# An antibody Fv against S-adenosylmethionine decarboxylase

The starting design is an antibody Fv that sits across several helices and adjoining loops of its target, S-adenosylmethionine decarboxylase from Actinomycetes (the sequence may be one domain of the protein). The structures and binding effects described here, however reasonable they look, are computed and not measured.

Target sequence: MTTPETDVEREIRAMVADATRLDPEYLAGLPADTELFGPQIALTSLAGVALLAAVKKRYDVDVADLDIGLDSLESIGTLARFVTRVIHPDAP

Starting design: VH: QVQLVQSGAEVKKPGASVKVSCKASGYNLTLSAIHWVRQAPGQGLEWMGRIILDNGDTKYAPRLQDRVTMTRDTSTSTVYMELSSLRSEDTAVYYCARYITRGPDYWGQGTTVTVSS VL: DVVMTQSPLSLPVTLGQPASISCKSSQSLSNFLQKLGMNWFQQRPGQSPRRLIYEVSKRDSGVPDRFSGSGSGTDFTLKISRVEAEDVGVYYCMQYLINSVTFGQGTRLEIK

Computed backbone of the complex, before any changes:
């Protein structure tokens, strides 16, 4: 079963894999609450810029222009939920 | 126009609790976060925590986490900060604020809480 | 926890002269997120705080161009090129990072 948030999460995982050069299968196996700057992903400054650029390109969302933009970068799941809420503001 | 309007001044005795409200208007609260910052007389700014209005998620400053509770009422666009077990050093002006990383910040007018025996 | 340490804590300045306020972090603030969350605030007497500078060096809308921010690593600076009477107040640096917000102690700017 897919939801808008599940679809966004899948794409964010792909963007993270591309930005970090980590194995996409490894990222697919990580829990959604895995921290982007924690040891399992270890998102660098350069990869972080690339990730935000990819999100902007795909969804027209500039994370830093939003209320909780920095907090949205805590984990895979928080970024996915935040982006989903921006692009689908009426979804439950 | 974005506004944050806070409840009025409070005088409390040590050991009591205080609950300060902050009513937000002029923007979409669903994607909003409200921070609480206090300032004791003659002192600097101290961050207390923040609440995400969409899901009620909270983060609190470690020094206050066992005494502070933040809640929201989405139907009235209002957030609340409650501080329990008050001491005289909790005397301060309490601000609510909306912080946007690359956009304008917005602050409430401040609420004076005085704790005295 | 990052500690932000300001100097000086009191800054008397002659009108029309420059002012400079230092903020030092207890840890290097070198990555993208750390820089993104590096801010300066102004609090005029009797008023709520107002952000002046975000992302180390970017001025908020409506902030006069006499205000500038700079820095990297552990050392950050707010400069006022020509102090005006309305600049009287307390200035705070602030670090916003995931899970925490930390203010410096404040620098009280006064006209001498």
């Amino acid at each position: 079963m897919t939801t808008p948030e599940t679809d966004v999460e899948r794409e964010i995982r792909a963007m993270v894999a591309d930005a970090t050069r980590l194995d996409p299968e490894y990222l697919a196996g990580l829990p959604a609450d895995t921290e982007l700057f924690g040891p399992q992903i270890a998102l660098t400054s350069l990869a972080g810029v690339a990730l935000l650029a990819a999100v902007k390109k795909r969804y027209d969302v500039d994370v830093a222009d939003l209320d909780i933009g920095l907090d949205s970068l805590e984990s895979i799941g928080t970024l996915a939920r935040f982006v989903t809420r921006v692009i689908h503001p009426d979804a439950p | 126009q974005v506004q944050l309007v806070q409840s009025g001044a409070e005088v409390k005795k040590p050991g009591a609790s205080v609950k300060v409200s902050c009513k937000a208007s002029g923007y979409n609260l669903t994607l909003s976060a409200i921070h609480w910052v206090r300032q004791a007389p003659g002192q600097g700014l101290e961050w207390m925590g923040r609440i995400i209005l969409d899901n009620g998620d909270t983060k609190y400053a470690p020094r206050l986490q066992d005494r502070v509770t933040m809640t929201r009422d989405t139907s009235t666009s209002t957030v609340y900060m409650e501080l329990s077990s008050l001491r005289s050093e909790d005397t301060a002006v309490y601000y609510c604020a909306r912080y946007i990383t690359r956009g304008p910040d917005y602050w409430g007018q401040g609420t004076t809480v005085t704790v005295s025996s | 926890d990052v500690v932000m340490t300001q100097s000086p804590l009191s800054l008397p300045v002659t009108l029309g002269q420059p002012a400079s306020i230092s903020c030092k972090s207890s840890q290097s603030l070198s990555n993208f997120l750390q820089k993104l969350g590096m801010n300066w605030f102004q609090q005029r007497p009797g008023q709520s705080p107002r952000r002046l500078i975000y992302e180390v060096s970017k001025r908020d809308s409506g902030v006069p161009d006499r205000f500038s921010g700079s820095g990297s690593g552990t050392d950050f600076t707010l400069k006022i090129s020509r102090v005006e009477a309305e600049d009287v107040g307390v200035y705070y640096c602030m670090q916003y990072l995931i899970n925490s917000v930390t203010f410096g102690q404040g620098t009280r700017l006064e006209i001498k």

Binder residues are marked HC for the heavy chain and LC for the light chain, and numbered sequentially along each. The HC lies over target Leu66, Asp67 and Ile68 and makes salt bridges to target Asp67, Asp71, Glu74 and Arg85. The LC covers a more hydrophobic surface that includes target Phe37, Val49, Leu52 and Leu70. Each variant is made from, and compared with, the best design so far, initially this one.

## The LC loops around target Leu70 and Glu74

Q: LC Ile98, in CDR-L3, rests against target Glu74. What happens when LC I98Y puts an aromatic ring there?

A: The variant is strongly disfavored by the calculation. No reliable bound arrangement emerges, so its contacts cannot be read. Tyrosine may simply be the wrong shape for the space that isoleucine occupies.

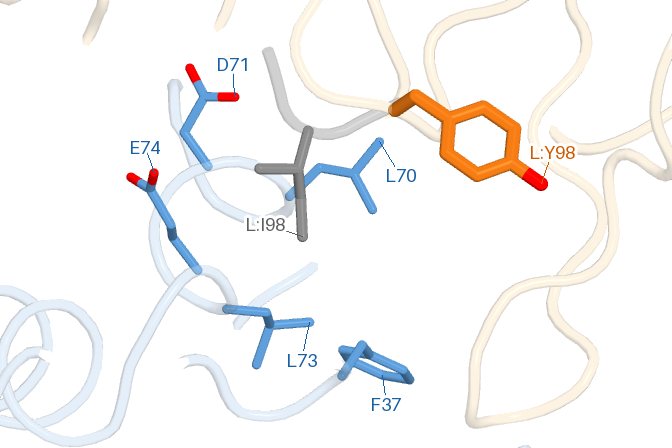
LC I98Y is laid onto the earlier pose near target Phe37, Leu70, Asp71, Leu73 and Glu74, with the old side chain gray, the new one orange and target residues blue. Here and below, any dashes link polar atoms that lie close in one sampled model; the text counts only contacts that most of the models share.

Q: LC Leu36, in CDR-L1, touches target Ala64 and Leu70. How does LC L36N, similar in size but polar, compare?

A: It scores far below the starting design, and the binder's placement becomes uncertain. An amide next to two nonpolar side chains probably gives up water without gaining hydrogen bonds in return.

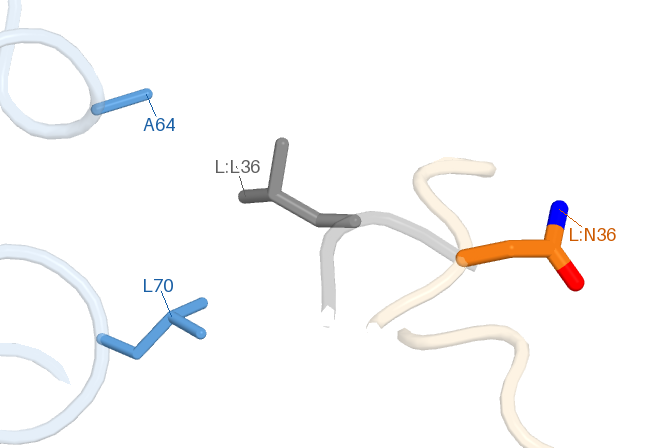
LC L36N is overlaid on the earlier pose beside target Ala64 and Leu70.

Q: What about LC L36V, which offers the same two target residues a smaller hydrocarbon?

A: Predicted binding is again greatly reduced, with no dependable pose. Valine is shorter than leucine and branches closer to the backbone. Together, the two substitutions suggest that this position needs reach and shape as well as hydrophobicity.

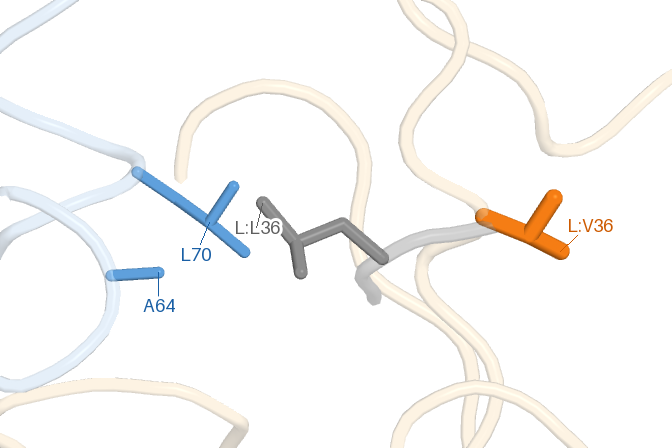
LC L36V is overlaid on the earlier pose beside target Ala64 and Leu70.

## CDR-H2 and target Arg85

Q: HC Asp54 forms a salt bridge with target Arg85. What follows from HC D54N, which keeps the shape and removes the charge?

A: The calculation heavily disfavors it and cannot place the binder with confidence. Since the two side chains are so alike in size, the missing attraction to arginine is the likely cause.

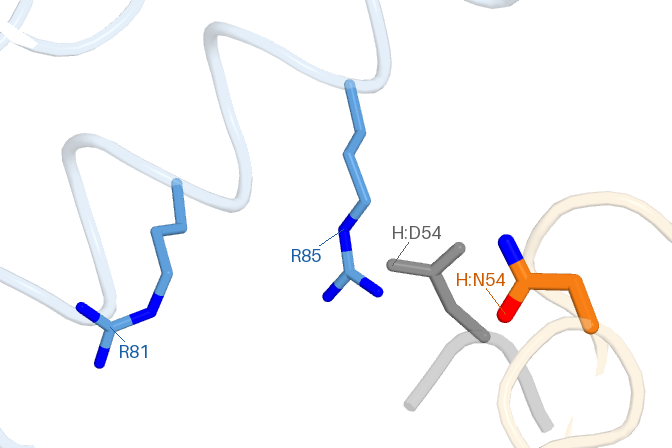
HC D54N is shown with target Arg81 and Arg85.

## CDR-L1 and CDR-L3

Q: LC Gly37 only grazes target Leu70. What does LC G37P do?

A: This variant scores far below the start and yields no trustworthy complex. So faint a contact hardly explains that. Glycine allows backbone angles that proline forbids, so the substitution may distort CDR-L1 and displace its neighbor, LC Leu36.

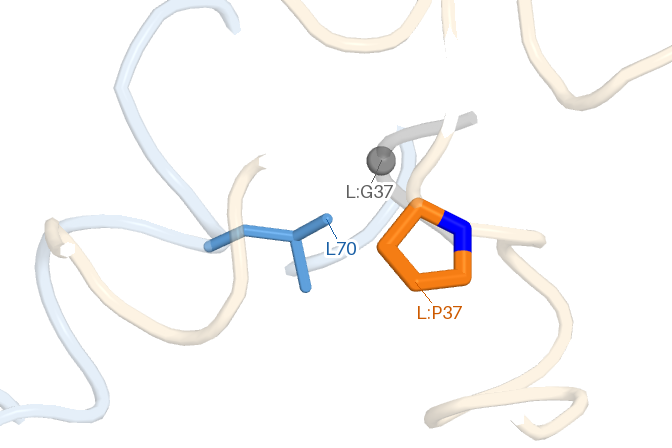
LC G37P is shown next to target Leu70.

Q: LC Phe32 lies against target Ser45, Val49 and Leu52, and its backbone hydrogen-bonds to that serine. How does LC F32G fare?

A: Predicted binding is sharply reduced, and the pose is unresolved. Glycine could in principle keep a backbone hydrogen bond, but it has nothing with which to cover the target helix, and it may also loosen the loop.

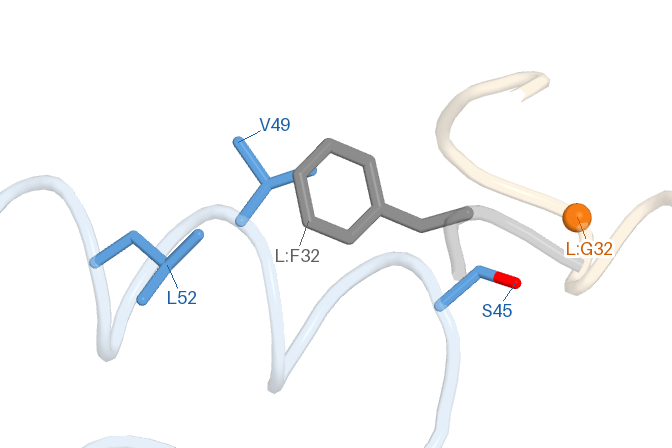
LC F32G is laid onto the earlier pose with target Ser45, Val49 and Leu52.

Q: LC Tyr96, in CDR-L3, contacts target Leu70 and Asp71 and hydrogen-bonds to the latter. What is the effect of LC Y96R?

A: Predicted binding is improved, and this becomes the best design so far. The arginine still touches target Leu70 and now hydrogen-bonds to the backbone of target Asp67. Elsewhere, HC Arg102 meets target Asp65, LC Phe32 reaches target Gly48, and the LC Asn31 backbone bonds to target Ser45. A positive charge probably suits this acidic stretch of the target.

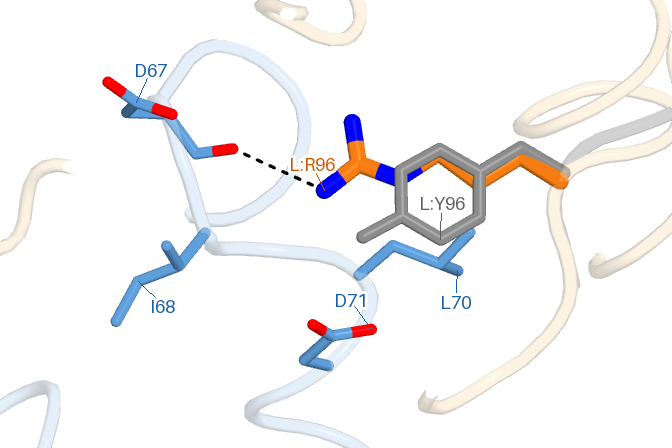
LC Y96R is shown among target Asp67, Ile68, Leu70 and Asp71.

Q: Back in CDR-L1, LC Ser30 makes only glancing contact with target Phe37 and Ser45. What comes of LC S30P?

A: The calculation favors it, so it is carried forward with LC Y96R. Proline settles against both target residues. LC Asn99 gains contact with target Asp71, while HC Arg98 and HC Thr101 lose their packing against target Asp67 and Ala64, respectively. The ring likely adds nonpolar surface and steadies the loop. Compare LC G37P: the effect of a proline depends on where it sits.

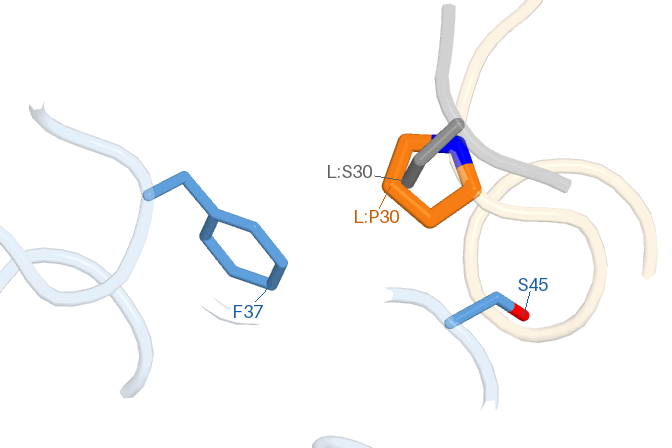
LC S30P is shown beside target Phe37 and Ser45.

Q: LC Met38 has no consistent contact with the target. Does LC M38L make a difference?

A: Predicted binding is essentially unchanged, and methionine stays. Leucine makes no lasting contact either. HC Ile100 gains packing with target Asp67 and HC Thr101 with target Ala64, while target Asp71 loses its contact with LC Asn99 and a salt bridge it has by now formed with LC Arg96. These shifts may offset one another.

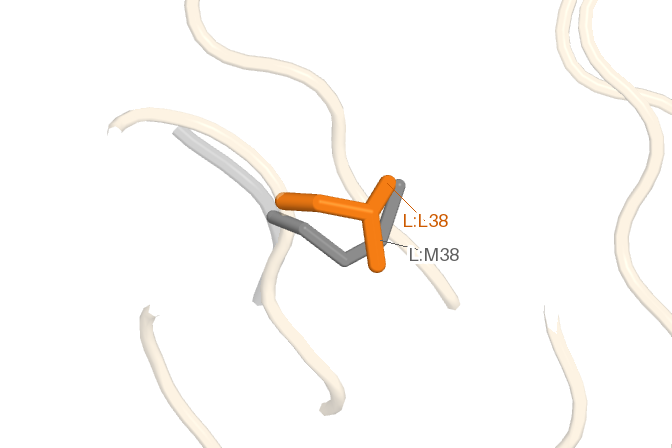
LC M38L is shown with no target residue near enough to draw.

## The HC and the target's acidic stretch

Q: In the best design so far, HC Arg102 of CDR-H3 leans on target Asp65 and forms salt bridges with it and target Asp62. How does HC R102K compare?

A: It scores about level and is not adopted. Lysine keeps the packing and salt bridge at target Asp65, though not the bridge to target Asp62. HC Ile100 gains contact with target Asp67, LC Pro30 loses target Ser45, and LC Glu55 comes close to the like-charged target Asp65. Either positive side chain appears adequate here.

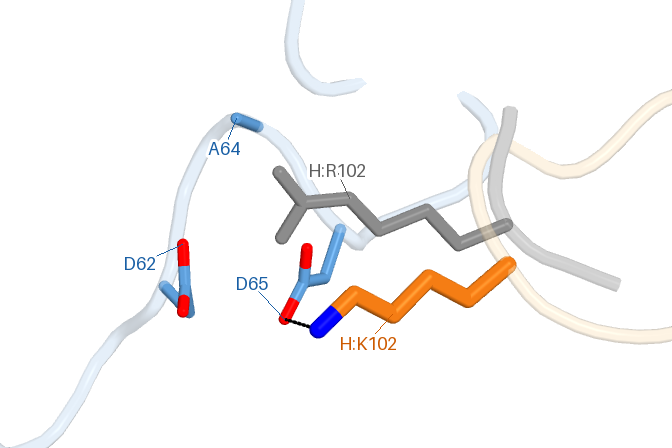
HC R102K is shown with target Asp62, Ala64 and Asp65.

Q: HC Arg50, in CDR-H2, makes a salt bridge to target Asp71. What happens with HC R50G?

A: The variant is strongly disfavored by the calculation. Glycine has no stable contact with the target. Removing the arginine takes a charge partner from target Asp71 and probably leaves a gap in the interface too.

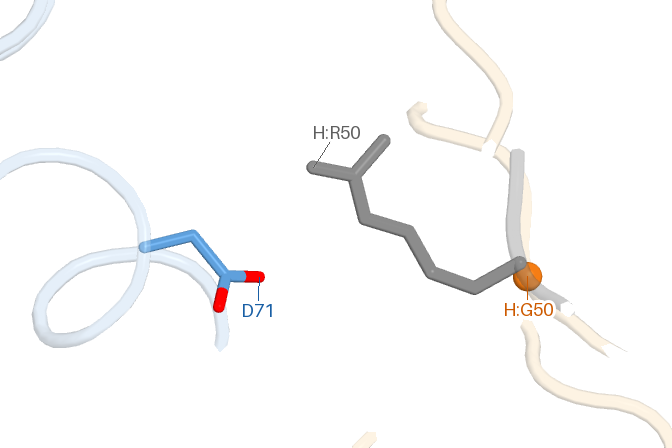
HC R50G is shown opposite target Asp71.

Q: HC Thr101, in CDR-H3, now just brushes target Ala64, Asp65, Leu66, Asp67 and Leu70. What does the more hydrophobic HC T101I bring?

A: Predicted binding stays about the same, so threonine remains. Isoleucine packs against target Leu66, Asp67 and Leu70, but LC Leu36 loses its own contact with target Leu70. One hydrophobic contact seems to be traded for another.

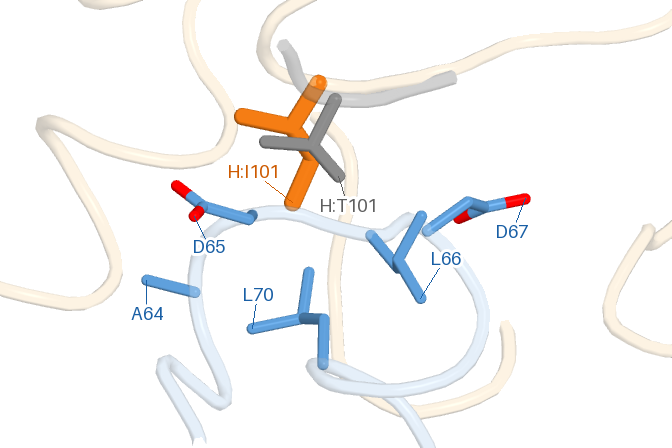
HC T101I is shown with target Ala64, Asp65, Leu66, Asp67 and Leu70.

## The LC from target Val49 to Asp71

Q: LC Phe32 at this point touches target Phe37, Ser45, Gly48, Val49, Leu52 and Leu73. Where does LC F32N rank?

A: It scores below the best design so far. Asparagine retains only target Val49, and the backbone hydrogen bond from LC Asn31 to target Ser45 disappears. As with glycine, a small residue apparently cannot replace a broad ring on this largely nonpolar patch.

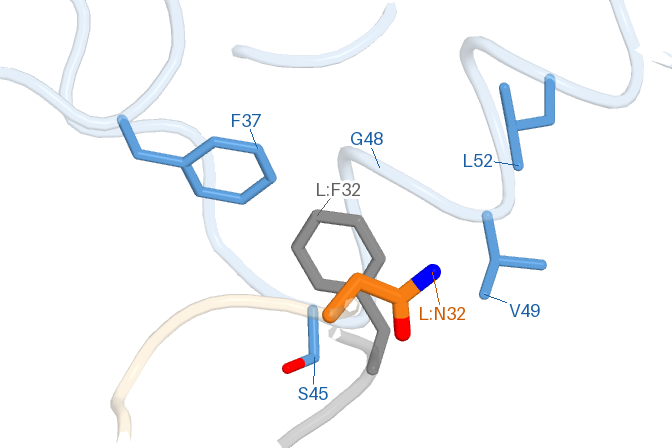
LC F32N is shown with the old binder laid onto the new pose, near target Phe37, Ser45, Gly48, Val49 and Leu52.

Q: LC Arg96 now forms salt bridges with target Asp67 and Asp71, besides bonding to the backbone of the former. What results from LC R96K?

A: The variant is favored by the calculation and becomes the best design so far. Lysine lies against target Asp67 and keeps the bridge to target Asp71. Nearby, HC Ile100 gains contact with target Leu66, and HC Thr101 gains contact with target Ala64 and a backbone-to-backbone hydrogen bond with target Asp65. The slimmer side chain may supply the charge that tyrosine lacks while letting CDR-H3 seat more closely than arginine does.

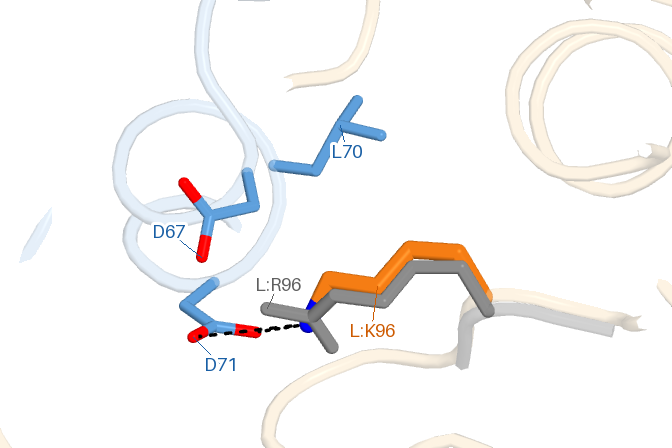
LC R96K is shown with target Asp67, Leu70 and Asp71.

## CDR-H3 and CDR-L3

Q: HC Ile100 rests on target Leu66, which lies between two aspartates. How does a positive charge fare here, with HC I100K?

A: Predicted binding is reduced. Lysine contacts target Asp67 instead. Target Leu66 also loses its packing with HC Leu31 and HC Thr101, and its backbone hydrogen bond with that threonine, although HC Leu31 picks up target Phe82. Even in acidic surroundings, covering this leucine seems to matter more than adding charge.

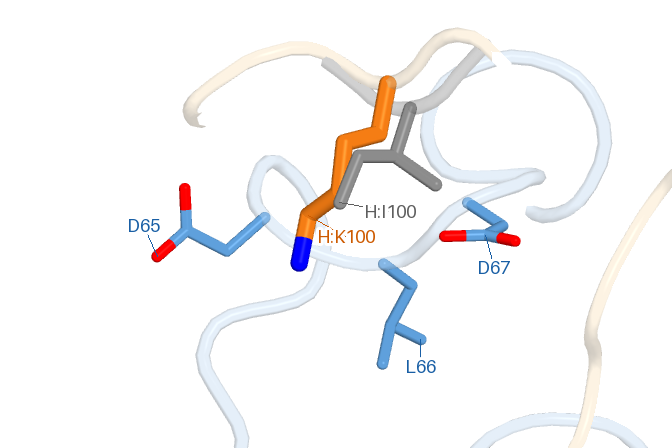
HC I100K is shown beside target Asp65, Leu66 and Asp67.

Q: LC Asn99 touches target Asp71, bonds to it through the binder's backbone, and hydrogen-bonds to target Glu74. What does LC N99G change?

A: The calculation disfavors it. Glycine keeps only the backbone bond. HC Lys59 gains a salt bridge with target Glu74, while HC Thr101 loses its backbone pairing with target Asp65. The asparagine side chain probably contributes directly, and glycine may make the loop more mobile.

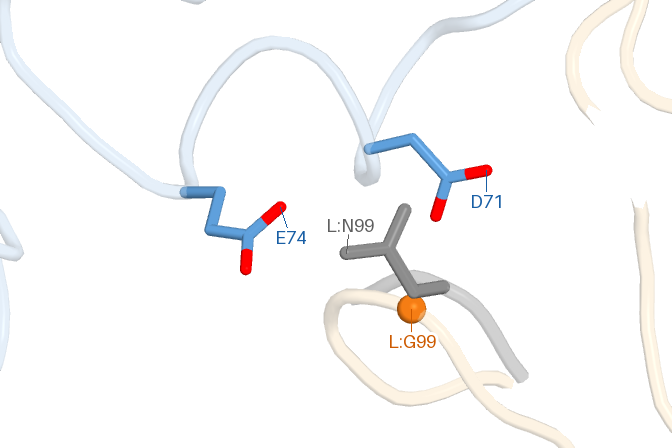
LC N99G is shown with target Asp71 and Glu74.

Q: LC Ile98 now sits among target Phe37, Asp71, Leu73 and Glu74. What happens when LC I98V shortens it by one carbon?

A: It scores far below the best design so far. Valine keeps target Leu73 and Glu74 but loses target Phe37 and Asp71, and HC Thr101 no longer bonds to the backbone of target Leu66. With the larger tyrosine also disfavored, albeit in the starting design, this site appears to demand a close fit.

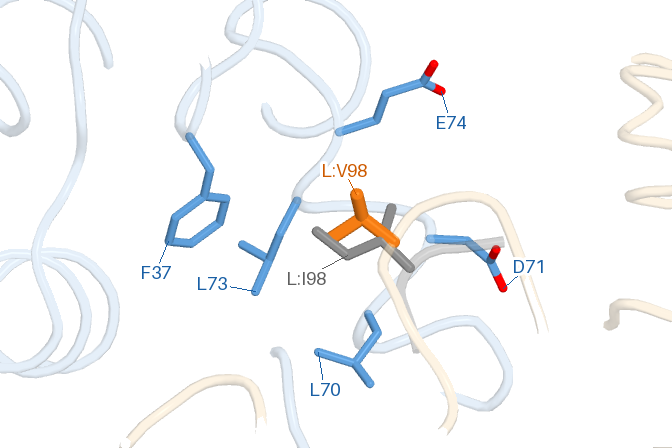
LC I98V is shown among target Phe37, Leu70, Asp71, Leu73 and Glu74.

## The whole interface

The best design overall carries LC S30P/Y96K, with the lysine reached by way of arginine. It scores far above the starting design, and its interface is predicted with confidence.

Final design: VH: QVQLVQSGAEVKKPGASVKVSCKASGYNLTLSAIHWVRQAPGQGLEWMGRIILDNGDTKYAPRLQDRVTMTRDTSTSTVYMELSSLRSEDTAVYYCARYITRGPDYWGQGTTVTVSS VL: DVVMTQSPLSLPVTLGQPASISCKSSQSLPNFLQKLGMNWFQQRPGQSPRRLIYEVSKRDSGVPDRFSGSGSGTDFTLKISRVEAEDVGVYYCMQKLINSVTFGQGTRLEIK

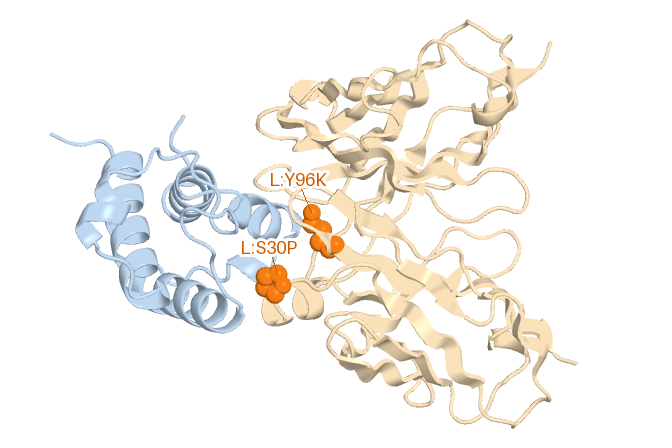
The whole final complex is shown with the target pale blue, the binder pale orange and the side chains of LC S30P/Y96K as orange spheres.

On the target's nonpolar surface, the predictions favor closely fitted hydrophobic side chains: an aromatic LC Phe32 over target Val49 and Leu52, LC Leu36 against target Ala64 and Leu70, and LC Ile98 against target Phe37 and Leu73. LC Pro30 adds packing at target Phe37, and HC Ile100 covers target Leu66.

Along the acidic stretch, they favor positive charge at particular sites. HC Arg50 and LC Lys96 both pair with target Asp71, with lysine preferred to arginine and arginine to tyrosine at the LC position. At HC position 102, arginine or lysine serves for target Asp65. Target Arg85 is best met by the negative charge of HC Asp54, and target Glu74 by a hydrogen-bonding side chain such as LC Asn99.

The predictions argue against removing the charges at HC positions 50 and 54, shrinking the fitted hydrophobic residues or making them polar, and placing tyrosine at LC position 98 or glycine at LC position 99. They also disfavor proline in place of LC Gly37 and lysine in place of HC Ile100. What they reward is complementary charge that leaves the hydrophobic packing and loop shapes intact.